# Tuning a minibinder against a tail assembly chaperone

Target, a tail assembly chaperone or one domain of it: MASFSLDNIRTAAEAKYGSTDIELGDDTIRLLNPLRLPKAKRTALSQLQDRMGGEDADQEELLSEAIRLVAEHPKAADKLLKEVGGDLAVLAEIFDRYGKGAQVGEASASAT

Starting binder, 67 residues: SFKEEHKRLLRINHNILAFALNALVRRVRRAGPDTRAGKRAIRHLQRMLREAAARHRRQVRAVDASN

Predicted structure:
């Protein structure tokens, strides 16, 4: 039986469930793979999805909230959203890249 | 199960992207008369929607195949 350090386990998870990284000046804004989000954030994403189906859906507000939910650091998300300024084309591009990064890239039993 | 949670989260990501792309389609349609740029933008966004759907299906298959 092999033992594993917590750092090694974290590295394996990052390789398997990579983040989407956005450069903003000297900062890197990290959007975490959904499987790396705490349960509260995953639940909030489900509730957000339900709100997207409503007649009164505010497109910019809901997309901005989604970014806040998946960002590693909330202050970084606010900084990013301020720079985006409600530009739906930029938001869509972010989520297109985020969706590509959420795939099971090197997924397999051996990817640890 | 872990597989079901993974697929649920993939569906949510897909739905968020589709929401954004459909919002853009509606914005282009509301922006005015038929123009070459507007028609090109709609075609591009619709292609992105089709590609996103195909990607989602591949992602779900990959999760089902993993162990």
């Amino acid at each position: 039986m092999a033992s594993f350090s917590l750092d090694n386990i974290r590295t394996a998870a990052e390789a398997k469930y990579g983040s989407t990284d956005i450069e903003l000046g000297d900062d890197t804004i990290r959007l975490l793979n959904p499987l790396r989000l705490p349960k509260a954030k995953r639940t909030a994403l489900s509730q957000l999805q339900d709100r997207m189906g409503g007649e009164d859906a505010d497109q910019e507000e809901l997309l901005s909230e989604a970014i806040r939910l998946v960002a590693e650091h909330p202050k970084a998300a606010d900084k990013l959203l301020k720079e985006v300024g409600g530009d739906l084309a930029v938001l869509a591009e972010i989520f297109d890249r985020y969706g590509k990064g959420a795939q099971v890239g090197e997924a397999s039993a051996s990817a640890t | 199960s872990f597989k079901e949670e993974h697929k649920r989260l993939l569906r949510i990501n897909h739905n968020i992207l589709a929401f954004a792309l459909n919002a853009l389609v509606r914005r282009v349609r509301r922006a005015g008369p038929d123009t070459r740029a507007g028609k090109r933008a709609i075609r591009h966004l619709q292609r992105m929607l089709r590609e996103a759907a195909a990607r989602h299906r591949r992602q779900v298959r990959a999760v089902d195949a993993s162990n």

The site is mostly helical. The binder's first helix runs from target Leu35 and Arg42, past Gln49, Met52 and Phe95, to Leu88, while its second helix lies by target Asp96 and Lys100. Every structure and binding effect here comes from computation rather than measurement. Each round makes a mutation in the baseline, meaning the best binder so far.

## Along the first helix

Round 1 is His6→Met, and its predicted annotation is affinity-reducing. Binder His6 sits between target Leu35 and Val104, whereas Met reaches only Leu35. A flexible chain may fill this spot less well than a flat ring.

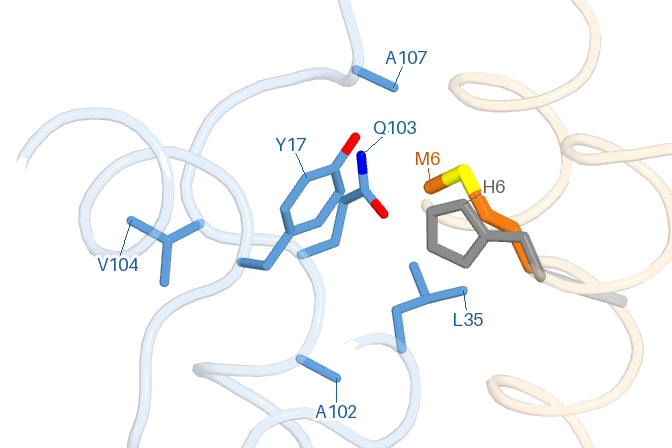
His6→Met near target Leu35 and Val104, with the old side chain gray, the new one orange and target residues blue. Here and below, any dashes link polar atoms that lie close in one sampled model; the discussion ignores those that don't recur across predictions.

Round 2 tries Ala23→Gln, which basically pushes predicted binding downward. Both side chains rest against target Gln59, so the contacts don't explain the drop. Possibly the longer Gln loses freedom without gaining a hydrogen bond in return.

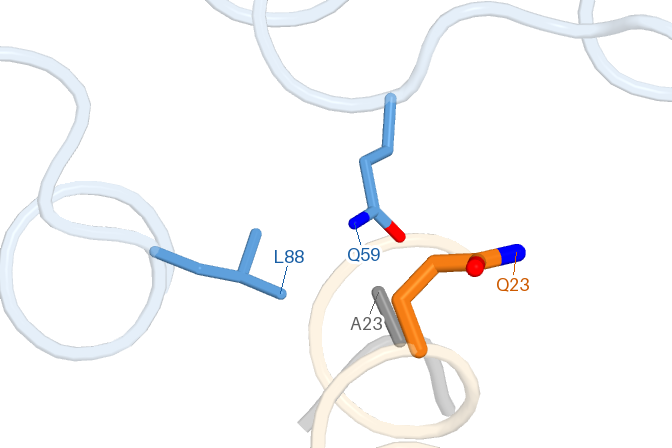
Ala23→Gln with target Gln59 and Leu88.

In round 3, carrying Arg26→Ala, the binder is about unchanged in predicted binding. Arg26 only grazes target Gln59, and Ala has no lasting contact, so there is apparently little to lose. The baseline keeps Arg26.

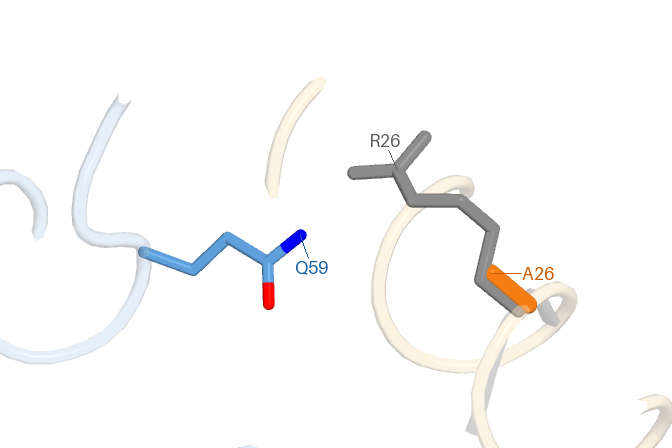
Arg26→Ala beside target Gln59.

Against the baseline, round 4's Leu9→Lys variant loses heavily on predicted affinity. Binder Leu9 nestles against target Pro34, Leu35 and Arg42, while the Lys variant cannot be placed reliably. A likely reason is that Lys brings a positive charge into a greasy patch already bordered by an arginine.

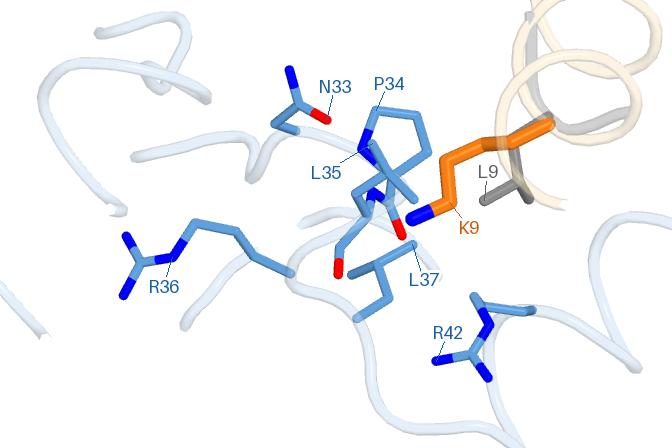
Leu9→Lys, overlaid on the baseline's pose, with target Pro34, Leu35 and Arg42.

Round 5, Leu17→Ile, is annotated as strongly affinity-reducing in the prediction. Binder Leu17 lies against target Phe95 and Asp96, but Ile keeps only Phe95, and binder Arg8 also loses its hydrogen bond to target Ser46. Leu and Ile are isomers, so shape is the likely issue: Ile branches right next to the backbone and may not reach as well.

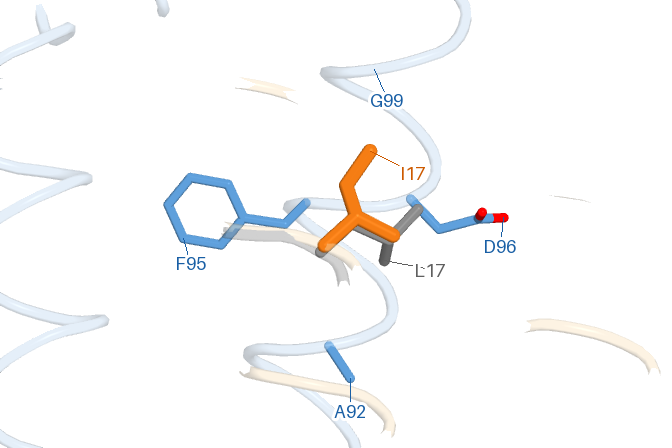
Leu17→Ile with target Ala92, Phe95 and Asp96.

Round 6 brings His6→Glu, which moves expected binding down. Like Met, Glu holds on to target Leu35 and loses Val104. A carboxylate is also an unpromising neighbor for these hydrophobic side chains, though the shared result with Met suggests charge isn't the whole story.

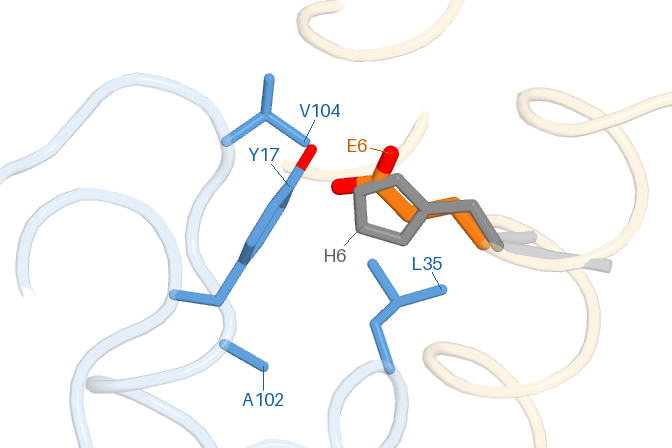
His6→Glu with target Tyr17, Leu35 and Val104.

## The second helix and the target's acidic patch

With Met48→Arg in round 7, the binder is improved in predicted binding. Met48 merely leans on target Asp96, whereas Arg forms salt bridges with both Glu93 and Asp96. Its long, positively charged side chain seems well matched to acids that sit about a helical turn apart. Arg48 joins the baseline.

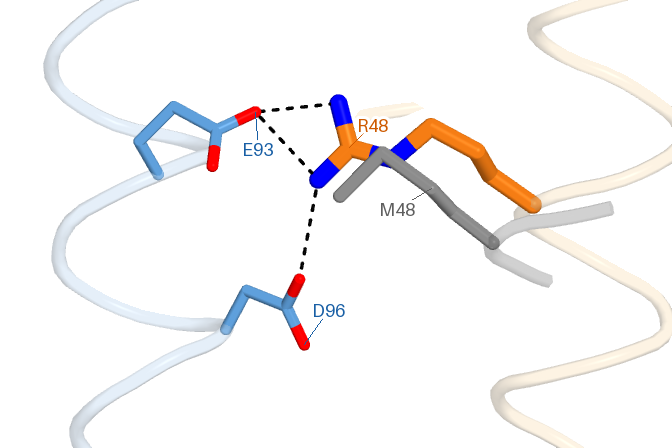
Met48→Arg facing target Glu93 and Asp96.

## The middle of the interface and the binder's tail

Round 8's Phe19→His variant wins on predicted affinity against that baseline. Binder Phe19 contacts target Met52, Ala57, Gln59, Leu62 and Leu63. His keeps Met52, picks up Gly53 and hydrogen-bonds to the backbone of target Gln49.

The neighbors adjust too. Binder Ile16 gains target Leu45 and Gln49, and binder Asn13 trades target Tyr98 for Phe95. Meanwhile, binder Ala20 leaves target Leu63, and the bond from binder Arg8 to target Ser46 disappears. The smaller, polar ring may let the helix settle into a better fit despite giving up hydrophobic surface. His19 is carried forward.

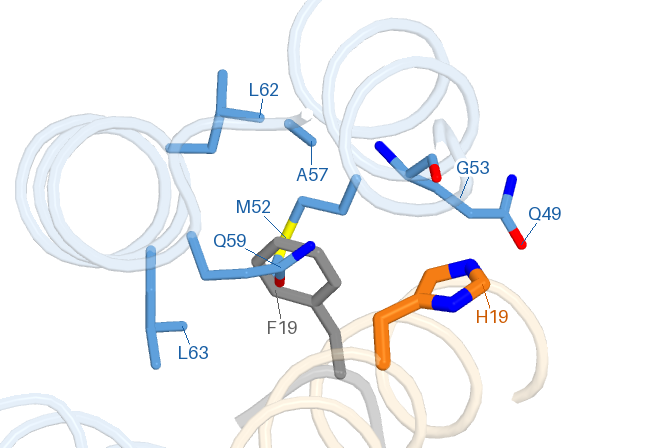
Phe19→His among target Gln49, Met52, Gly53, Leu62 and Leu63.

For round 9, Ile12→Thr, the computed annotation is roughly affinity-neutral. Binder Ile12 touches target Leu45, Ser46 and Gln49, and Thr keeps all but Ser46. This partly polar surface seems to accept a smaller side chain with the same branching. Ile12 stays.

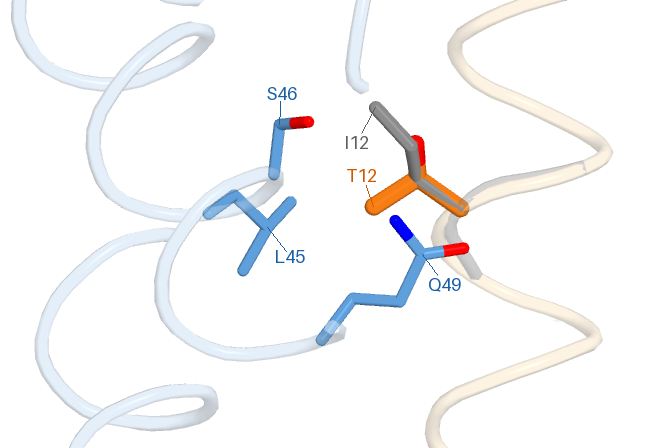
Ile12→Thr with target Leu45, Ser46 and Gln49.

Round 10 is Asn67→His, which takes predicted binding basically nowhere. Neither side chain at the binder's C-terminus holds steadily to the target. Far along the chain, binder Leu17 gains a contact with target Ala92, without evident benefit, and the mutation is not kept.

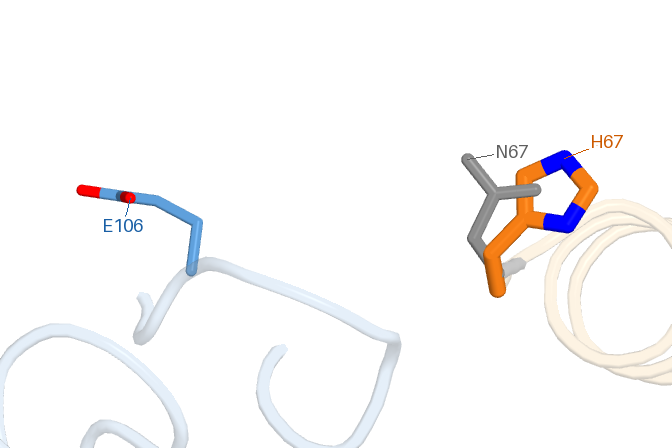
Asn67→His with target Glu106.

Carrying His19→Tyr in round 11, the binder is impaired in predicted binding. Tyr sits much as Phe did, against target Met52, Gln59, Leu62 and Leu63, and lacks the hydrogen bond to the Gln49 backbone.

Much of the earlier arrangement returns. Binder Ile16 lets go of target Leu45 and Gln49, binder Asn13 swings from target Phe95 back to Tyr98, and binder Arg8 and Leu17 regain target Ser46 and Phe95, respectively. With both larger rings trailing His, the inference is that a compact, well-placed hydrogen-bonding group matters more here than bulk.

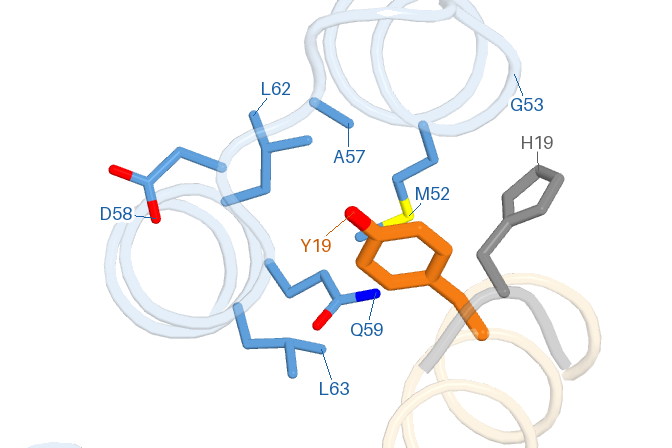
His19→Tyr with target Met52, Gly53, Gln59, Leu62 and Leu63.

In round 12, the Leu17→Pro variant loses to the baseline by a wide margin on expected affinity. Binder Leu17 now rests on target Asp96, and with Pro no trustworthy pose emerges. Proline lacks both leucine's reach and the backbone NH a helix needs, so it probably distorts the main binding helix as well as removing the contact.

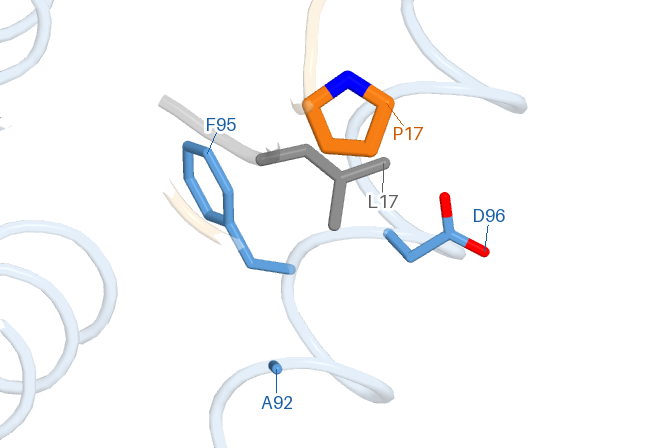
Leu17→Pro with target Ala92, Phe95 and Asp96.

## Around the rim

Round 13 makes Gln59→Ser in the binder's second helix, annotated as about affinity-neutral in the model. Binder Gln59 hydrogen-bonds to the backbone of target Gly99. Ser instead bonds to the backbone of target Val104 and touches Gln103. That looks like an even trade, and the baseline retains Gln.

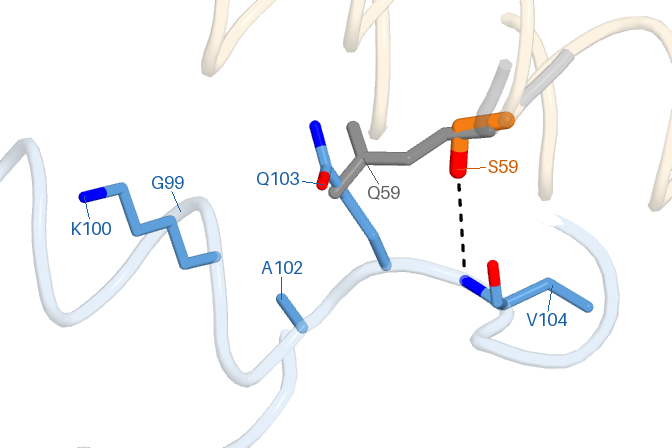
Binder Gln59→Ser with target Gly99, Gln103 and Val104.

Round 14's Leu24→His pushes predicted binding downward. Binder Leu24 covers target Leu88 and Ala89, while His retains only Ala89. A polar ring is presumably a poor substitute for leucine meeting leucine.

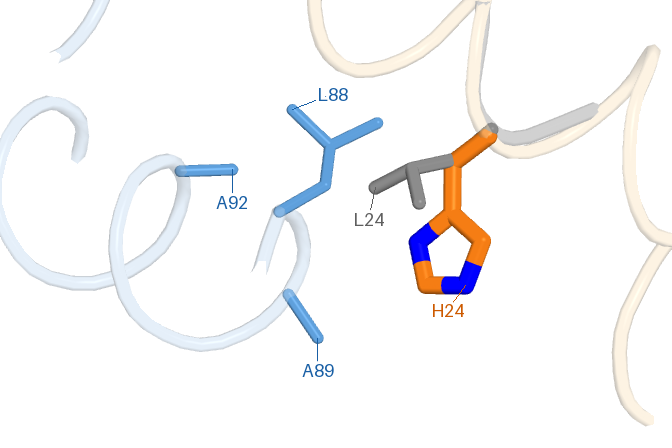
Leu24→His with target Leu88, Ala89 and Ala92.

With Asn67→Tyr in round 15, the binder's expected binding is essentially unchanged. Asn has no stable partner, and the new ring just brushes target Tyr17. As with His, the chain end seems too loosely engaged to matter, so Asn67 remains.

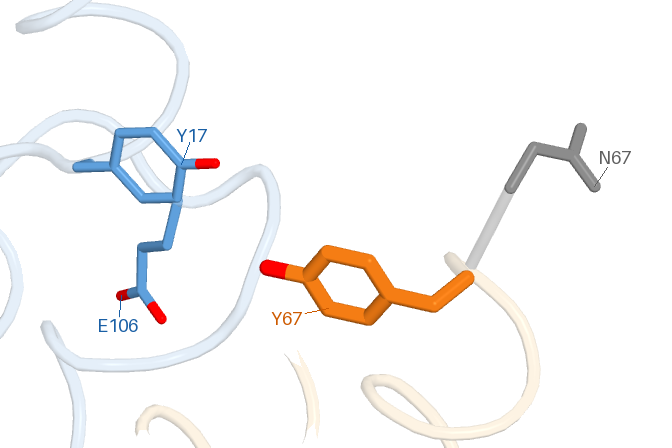
Asn67→Tyr with target Tyr17 and Glu106.

Round 16 revisits His6→Glu, now alongside Arg48 and His19, and the variant roughly ties the baseline on predicted affinity. Glu again keeps target Leu35 and loses Val104, so the contacts don't explain why it fares differently from round 6. The penalty may depend on the rest of the interface, or may be uncertain to begin with. His6 stays.

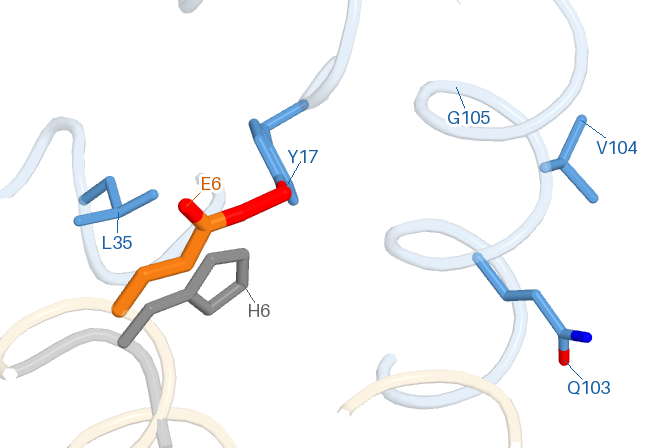
His6→Glu with target Tyr17, Leu35, Gln103 and Val104.

## The resulting complex

The best design carries Met48→Arg and Phe19→His. It has a confidently modelled interface and is predicted to bind far better than the starting binder.

Its sequence: SFKEEHKRLLRINHNILAHALNALVRRVRRAGPDTRAGKRAIRHLQRRLREAAARHRRQVRAVDASN

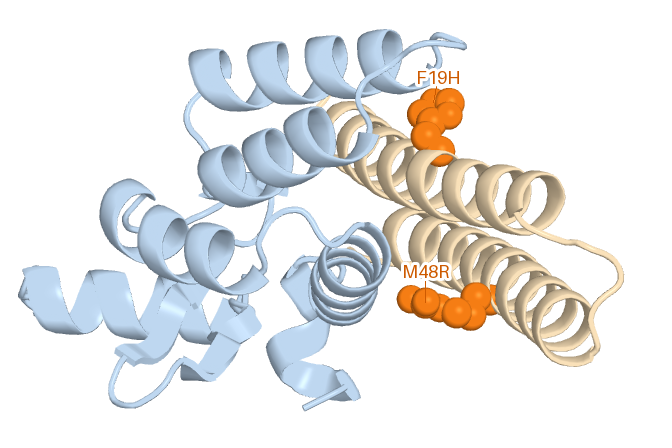
The whole complex, with the target pale blue, the binder pale orange and the side chains that differ from the start as orange spheres.

## What this target wants

The predictions favor a continuous first helix with leucines at binder positions 9, 17 and 24, facing target Pro34 and Leu35, Asp96, and Leu88, respectively. Between them, they favor a compact polar ring at binder position 19, where His reaches the target's Gln49 backbone while binder Ile16 lies against target Leu45, Met52 and Phe95. On the second helix, they favor positive charge toward target Glu93 and Asp96, supplied by Arg48.

The modelled complex also has salt bridges from binder Glu5 to target Arg42, binder Arg27 to target Glu60, and binder Arg55 to target Asp96, although no round tests them. Binder positions 12, 26, 59 and 67 tolerate the substitutions tried without a predicted gain, and neither replacement for His6 improves on it.

The predictions argue most strongly against Lys at binder position 9 and Ile or Pro at 17. They also disfavor Phe or Tyr at 19, Gln in place of the small Ala23, and His at 24.